A tryptophan in a surface loop was the landmark of this site on phosphoheptose isomerase from Candidatus Roizmanbacteria. Nearby lay hydrophobic strand residues and the helix at the start of the chain. The binder was a nanobody, numbered here sequentially along its chain. All structures and binding effects described here were computed, and none was measured in a laboratory.

The target sequence: MQLVEKQIHELGFIVKEKNDTRPWGVYFTFQINSLPAFINEFYHHLDIDTTTTSLSPKLLIIDPGHRLSWQYHNRRVNIWKVIAGEVAIPMNWTDREMPGLHYYPGEVVTIPSGMRHRLTALDTWAIIAEIWQHTDPHNLSNEEDIIRLSDDYGRAGTS

The starting nanobody: QVQLQESGGGLVQAGGSLRLSCAASGGTLFIFGMGWFRQAPGKEREFVAASEVSGDSTYYADSVRGRFTISRDNAKNTVYLEMNSLKPEDTAVYYCAAGFEIDLGGDVERSVLFWGQGTQVTVSS

The two are predicted to dock like this:
């Protein structure tokens, strides 16, 4: 992780939070003034509206064979870009988890508010750029907006 | 996006030599090692050799130690595999690999983030 942090700093991203306590891996959040550089680095081919929508940039690093909870959130849209590794991302509007499609580096997946989803790193490390697109400017999404339906690490029903 | 381009494969007689090259383009974020894997027909892909970016450490599979040499040109983001004393059992598709961490004490393939398209090496007797 020290080499990852060095590269983040060299790109001009200002880390707001590093969280290495998650059982599936590590995430970074960045200060909002890093958002233009973050979009230019990972999302430069997309028309992401930075002027009328509150956005929060994040980087996820998932350990091989690990996965996030089967979850949804009510106050944000997630825009995921696969930077490295192969991932599976099951998605459903209902609580029933079905097998997910596989995604590869360079692919972008948009997860609407309320969509049940999970992120699984397959045989290798996976690295995901994530933008939280907040849907309520007067009540921004946060980590407590996560509703976990099932979890490999005993966190189901928590945030 | 990181892209890996191999070159230098081909047909060679047993006892001969080849040099493979792999150039990384599209940025080098989260790449801390580069190396080579190979896959013979009907077999699982296996580790061949790797070189760390931040140090001069090199690693080899036992089956190639002493015959193959990995080297790196950091200015060109390029890794090379010098293959000498080639045997028919070296016949395989050789894949360039770039990884998050090259740890030979663990599962090296799980550290690979990016793969090349592969280049065929055929060693005739």

At the outset, the binder's CDR1 lay against the target's helices and strands, while CDR3 gathered around that tryptophan, W125.

## Round 1: Three CDR3 positions

We began with F100->Y/R110->W/L113->M. Binder F100 had rested on target M1, V4, I61, W125 and I127, while R110 touched target P64 and L113 met target A84 and W125.

Predicted affinity was lower, and no reliable pose emerged. Tyrosine's hydroxyl may have suited the greasy surroundings poorly, but any of the substitutions could have been responsible.

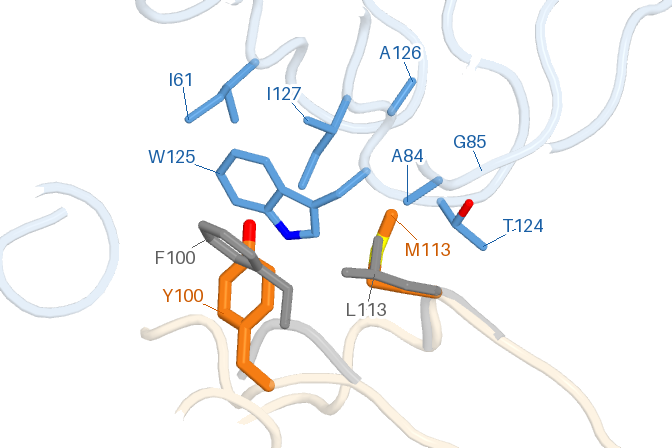
F100->Y and L113->M are overlaid on the earlier pose near target I61, A84, W125 and I127, with old side chains gray, new ones orange and target residues blue. The close-ups each come from a single predicted structure, whose polar contacts are dashed; only those that persist from model to model count as bonds in the text.

## Round 2: Serine 111

S111->G removed a CDR3 side chain that only grazed target W125.

This was expected to hurt, and the starting design stayed. The binder could not be placed with confidence, perhaps because glycine loosened the loop in this background.

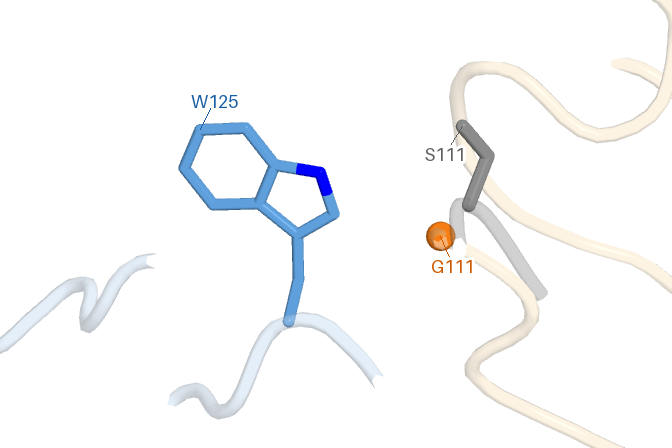
S111->G is overlaid on the earlier pose beside target W125.

## Round 3: Positions 33 and 111

G33->Y/S111->G paired the same serine substitution with one at a CDR1 glycine that had no stable target contact.

The modelled interface improved, and both substitutions entered the running best. Y33 made no lasting contact and G111 still skimmed target W125, but binder E101 now packed against that tryptophan and hydrogen-bonded to it. Binder F114 left target A84. Since S111->G alone had fared worse, the tyrosine probably made the difference, perhaps by repositioning the loops.

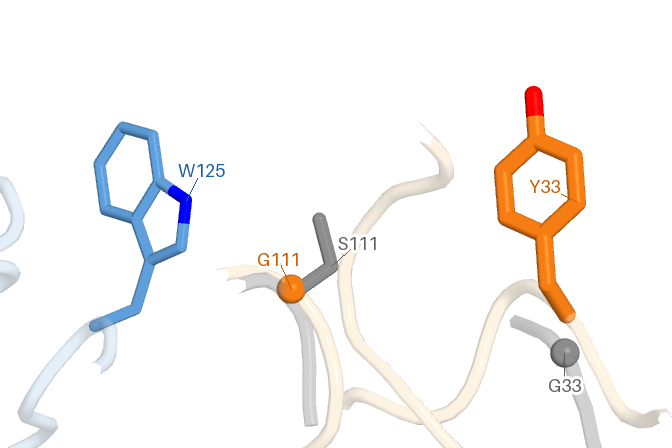
G33->Y and S111->G are shown with target W125.

## Round 4: Glycine 99

G99->L added a side chain just before binder F100, at a position without steady target contact.

Predicted affinity was much higher, and L99 was carried forward. The leucine itself stayed off the target, yet relative to the previous design, binder L29 picked up target E41, F30 target Q7, and F100 target I61. Replacing a flexible glycine may have steadied the loops that presented these residues.

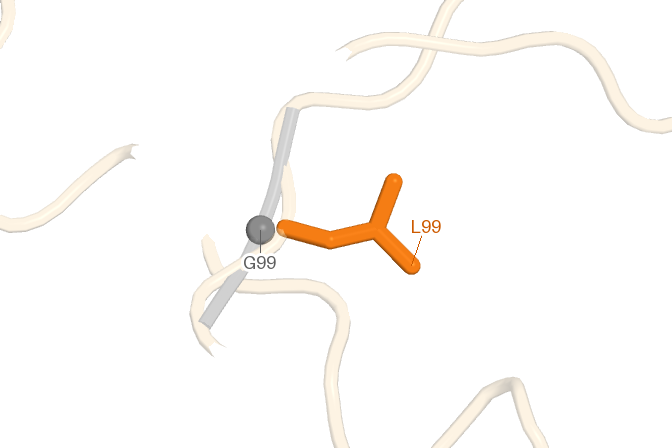
G99->L is shown with no target residue close enough to draw.

## Round 5: Positions 29, 31 and 112

Next came L29->S/I31->T/V112->A. Binder L29 had covered target Q7, L11, E41 and F42. I31 had no regular partner, and V112 brushed target T124.

The combination was predicted to strengthen binding and became the running best. S29 lay loosely near target I83, A84 and I127, while T31 and A112 contributed little directly. Binder T28 took over target Q7 and L11 and hydrogen-bonded to E41. Hydrogen bonds from binder F30 to target Q7 and from binder R110 to the backbone of target P64 disappeared.

CDR1 had apparently shifted. Threonine, with both a methyl and a hydroxyl, plausibly suited this partly polar patch, though no single substitution could be credited.

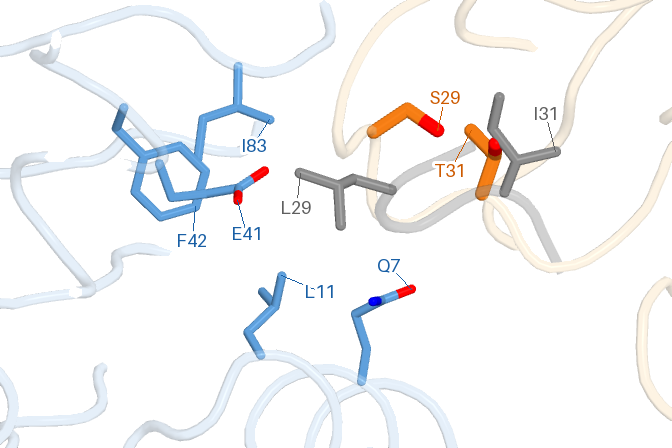
L29->S and I31->T are shown with target Q7, L11, E41, F42 and I83.

## Round 6: Positions 31 and 111

T31->I/G111->S restored two original residues. Binder T31 had no persistent contact, and G111 had only skimmed target W125.

The modelled interface deteriorated, so neither was kept. S111 gained a hydrogen bond to target W125, S29 one to target E41, and F30's backbone one to target Q7. However, binder T28 lost its hold on target Q7, L11 and E41. The new bonds apparently did not make up for that displacement.

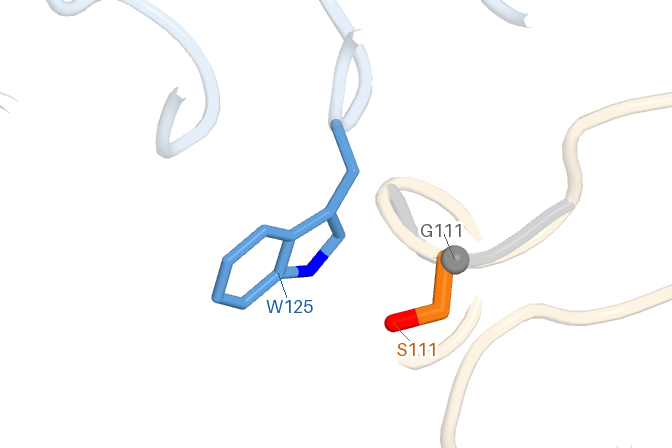
G111->S is shown beside target W125.

## Round 7: Glutamate 101

E101->Q exchanged an acid for an amide. The binder's glutamate had both packed against target W125 and hydrogen-bonded to it.

Predicted affinity was far lower, and the glutamate stayed. Q101 kept the packing but lost the hydrogen bond. Binder T28 again let go of target Q7, L11 and E41, while F30's backbone bonded to target Q7. A carboxylate is a stronger acceptor for an indole NH than an amide, which could explain why such a similar shape was insufficient.

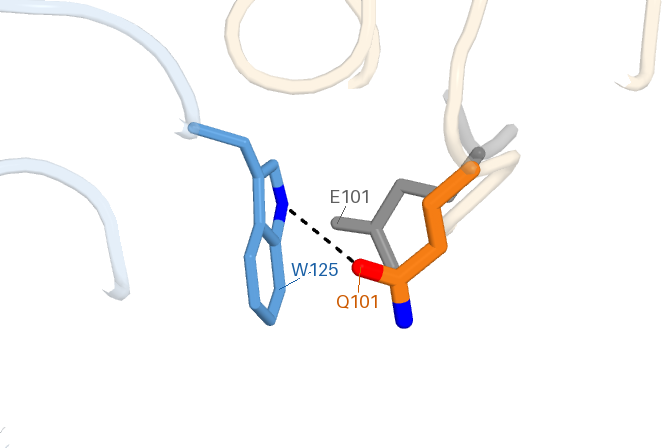
E101->Q is shown beside target W125.

## Round 8: Positions 30, 101 and 114

F30->A/E101->D/F114->L made each side chain smaller. Binder F30 had spanned target V4, Q7, F42, L59, I83 and I127. E101 held target W125, and F114 lay on target A84 and P105.

These were predicted to weaken binding severely and were discarded. No dependable pose remained. Alanine probably left a hydrophobic hollow empty, and aspartate may have fallen short of the tryptophan, but the effects were inseparable.

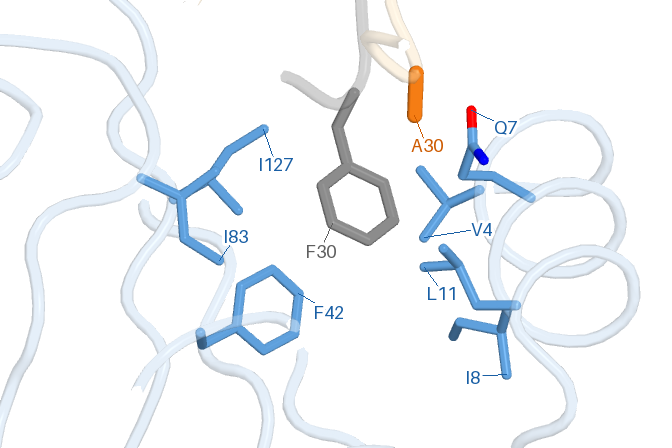
F30->A is overlaid on the earlier pose among target V4, Q7, F42, I83 and I127.

## Round 9: Positions 33, 100 and 114

Y33->R/F100->Y/F114->Y altered three binder aromatics. By now Y33 touched target L3, F100 sat on target V4, I61, W125 and I127, and F114 covered target A84 and P105.

Expected affinity was much lower, leaving the running best unchanged. The placement was again uncertain. Each substitution brought charge or a hydroxyl to a nonpolar contact, a plausible shared cost. Both variants containing Y100 had lacked a reliable pose, though neither isolated it.

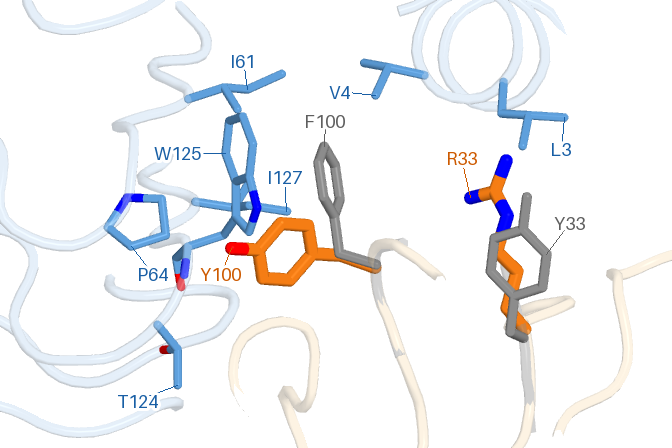
F100->Y and Y33->R are overlaid on the earlier pose near target L3, V4, I61, W125 and I127.

## Round 10: Positions 28, 100 and 101

T28->R/F100->N/E101->D involved both loops. Binder T28 had nestled against target Q7, L11, E41 and F42, bonding to E41. F100 occupied the patch around target I61 and I127, and E101 bonded to target W125.

The set was expected to hurt greatly and was dropped. It yielded no trustworthy pose. Arginine might in principle have paired with target E41, but its bulk, the lost ring or the shortened acid could each have outweighed that.

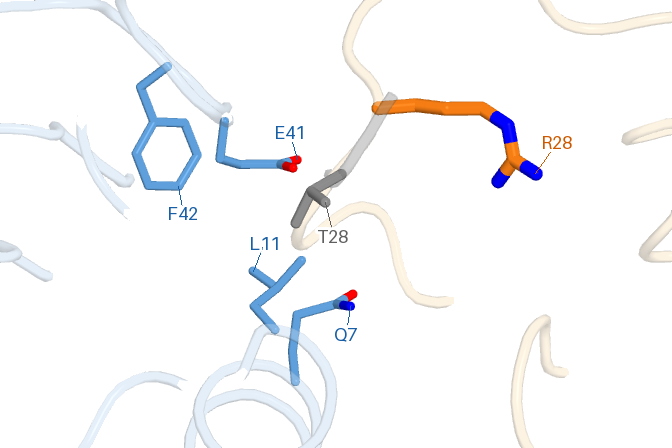
T28->R is shown with target Q7, L11, E41 and F42.

## Round 11: Positions 28 and 100

T28->V/F100->L replaced the binder threonine bonded to target E41 and the ring lying across target V4, I61, W125 and I127.

The modelled interface deteriorated sharply, and the running best stood. V28 retained target Q7, L11 and E41 but lost F42 and the hydrogen bond. L100 reached only target W125, and binder L113 left target T124. Hydrophobicity alone seemed insufficient, since valine lacked the hydroxyl and leucine lacked the ring's reach.

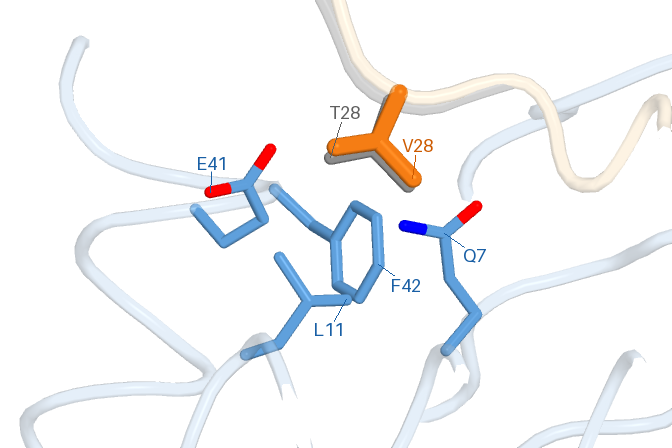
T28->V is shown with target Q7, L11, E41 and F42.

## Round 12: Positions 28, 30 and 113

In T28->I/F30->L/L113->V, binder T28 had been bonded to target E41, F30 had bridged the target's helices and strands, and L113 had covered target A84, T124 and W125.

Predicted binding weakened greatly, and nothing was retained. With no convincing pose, the explanation was tentative: isoleucine could not supply the hydrogen bond, and the other replacements offered less packing surface.

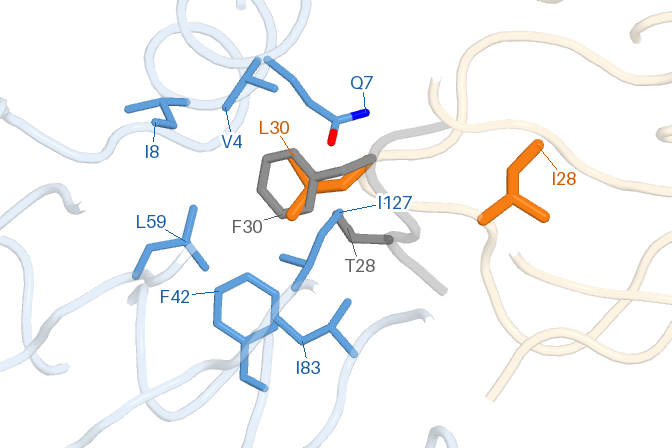
F30->L and T28->I are shown with target V4, Q7, F42, L59, I83 and I127.

## Round 13: Positions 32 and 114

F32->M/F114->W exchanged two binder phenylalanines. F32 had lain along target L3, V4 and Q7, and F114 on target A84 and P105.

Much lower predicted affinity left the running best in place. M32 lost target Q7, which instead bonded to the backbone of binder F30 and T31. W114 added target I83, but binder T28 lost target E41 and F42, and Y33 lost target L3. Flexible methionine may have braced CDR1 against the helix less well than a flat ring.

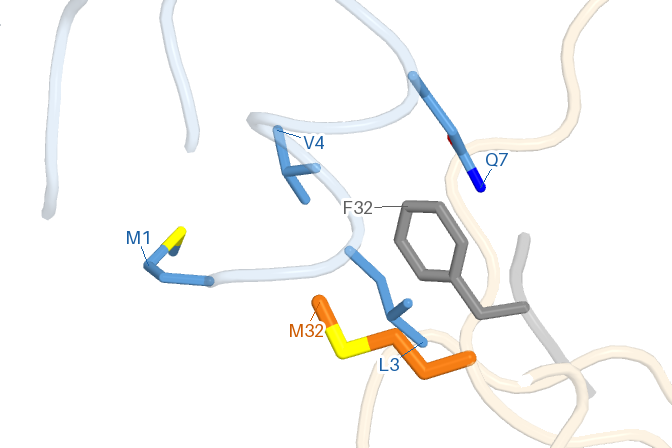
F32->M is shown with target M1, L3, V4 and Q7.

## Round 14: Phenylalanine 114

F114->W on its own enlarged the binder ring that touched target A84 and P105.

It was predicted to weaken binding and was not adopted. W114 kept only target P105, binder T28 lost target E41 and F42, and L113 lost target T124. With T28 disturbed in both tryptophan variants, the larger ring may have nudged the whole binder. The steeper decline in round 13 suggested an additional cost from F32->M.

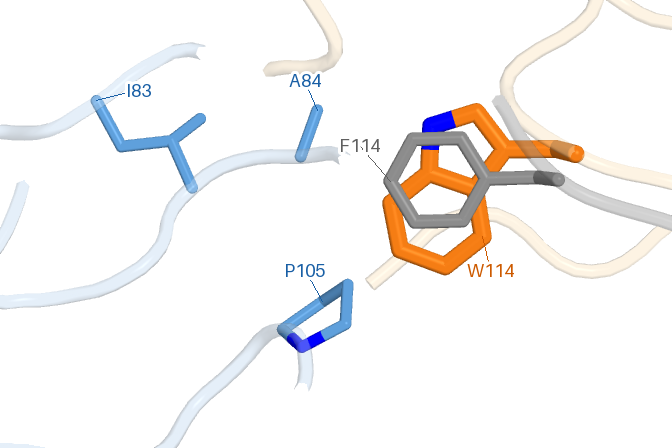
F114->W is shown with target I83, A84 and P105.

## Round 15: Positions 30, 32 and 109

F30->L/F32->V/E109->T trimmed the binder's CDR1 rings, which had shared target V4 and Q7 within their wider patches, and changed a glutamate that grazed target T124.

The modelled interface deteriorated badly, and the variant was set aside. L30 held only target L59 and I127, V32 kept target L3 and V4, and T109 remained peripheral. Binder T28 lost target Q7, and R110 lost its backbone bond with target W125. New contacts from binder T31, E52 and S54 to target Q7, L3 and E10, respectively, apparently could not replace the aromatic packing.

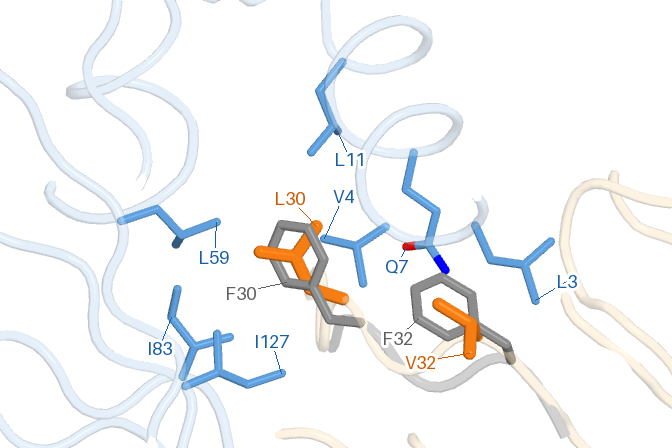
F30->L and F32->V are shown with target L3, V4, Q7, L59, I83 and I127.

## What the target wanted

The overall best came from round 5 and carried L29->S/I31->T/G33->Y/G99->L/S111->G/V112->A. It had a confidently modelled interface and much higher predicted affinity than the start.

Its sequence: QVQLQESGGGLVQAGGSLRLSCAASGGTSFTFYMGWFRQAPGKEREFVAASEVSGDSTYYADSVRGRFTISRDNAKNTVYLEMNSLKPEDTAVYYCAALFEIDLGGDVERGALFWGQGTQVTVSS

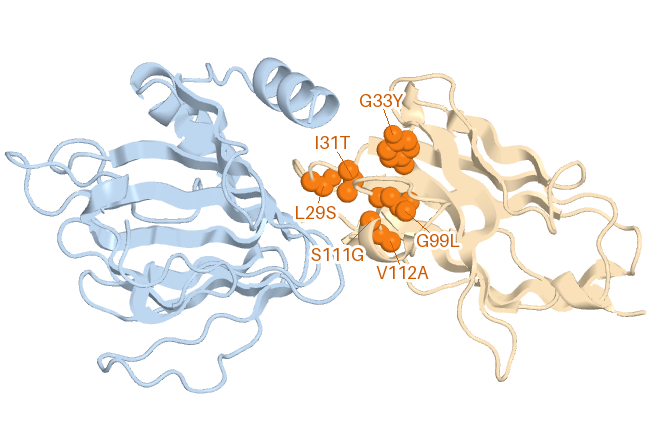
The final complex shows the target in pale blue, the binder in pale orange and side chains differing from the start as orange spheres.

The predictions favored phenylalanine at binder position 30 between the target's helices and strands, at 32 along target L3, V4 and Q7, and at 100 against target V4, I61, W125 and I127. They also favored two polar anchors: binder T28 bonded to target E41, and binder E101 bonded to target W125. Binder R110, L113 and F114 completed the rim over target P64, A84 and P105. Leucine at binder 99, and probably tyrosine at 33, appeared to help by supporting the loops.

The predictions argued against shrinking the central rings or making them polar, displacing T28, neutralizing E101 or enlarging F114. The evidence was clearest for positions 99, 101 and 114, where single substitutions were compared. Elsewhere it rested mainly on combinations, in which extra hydrogen bonds did not rescue the modelled interface once its main contacts had slipped.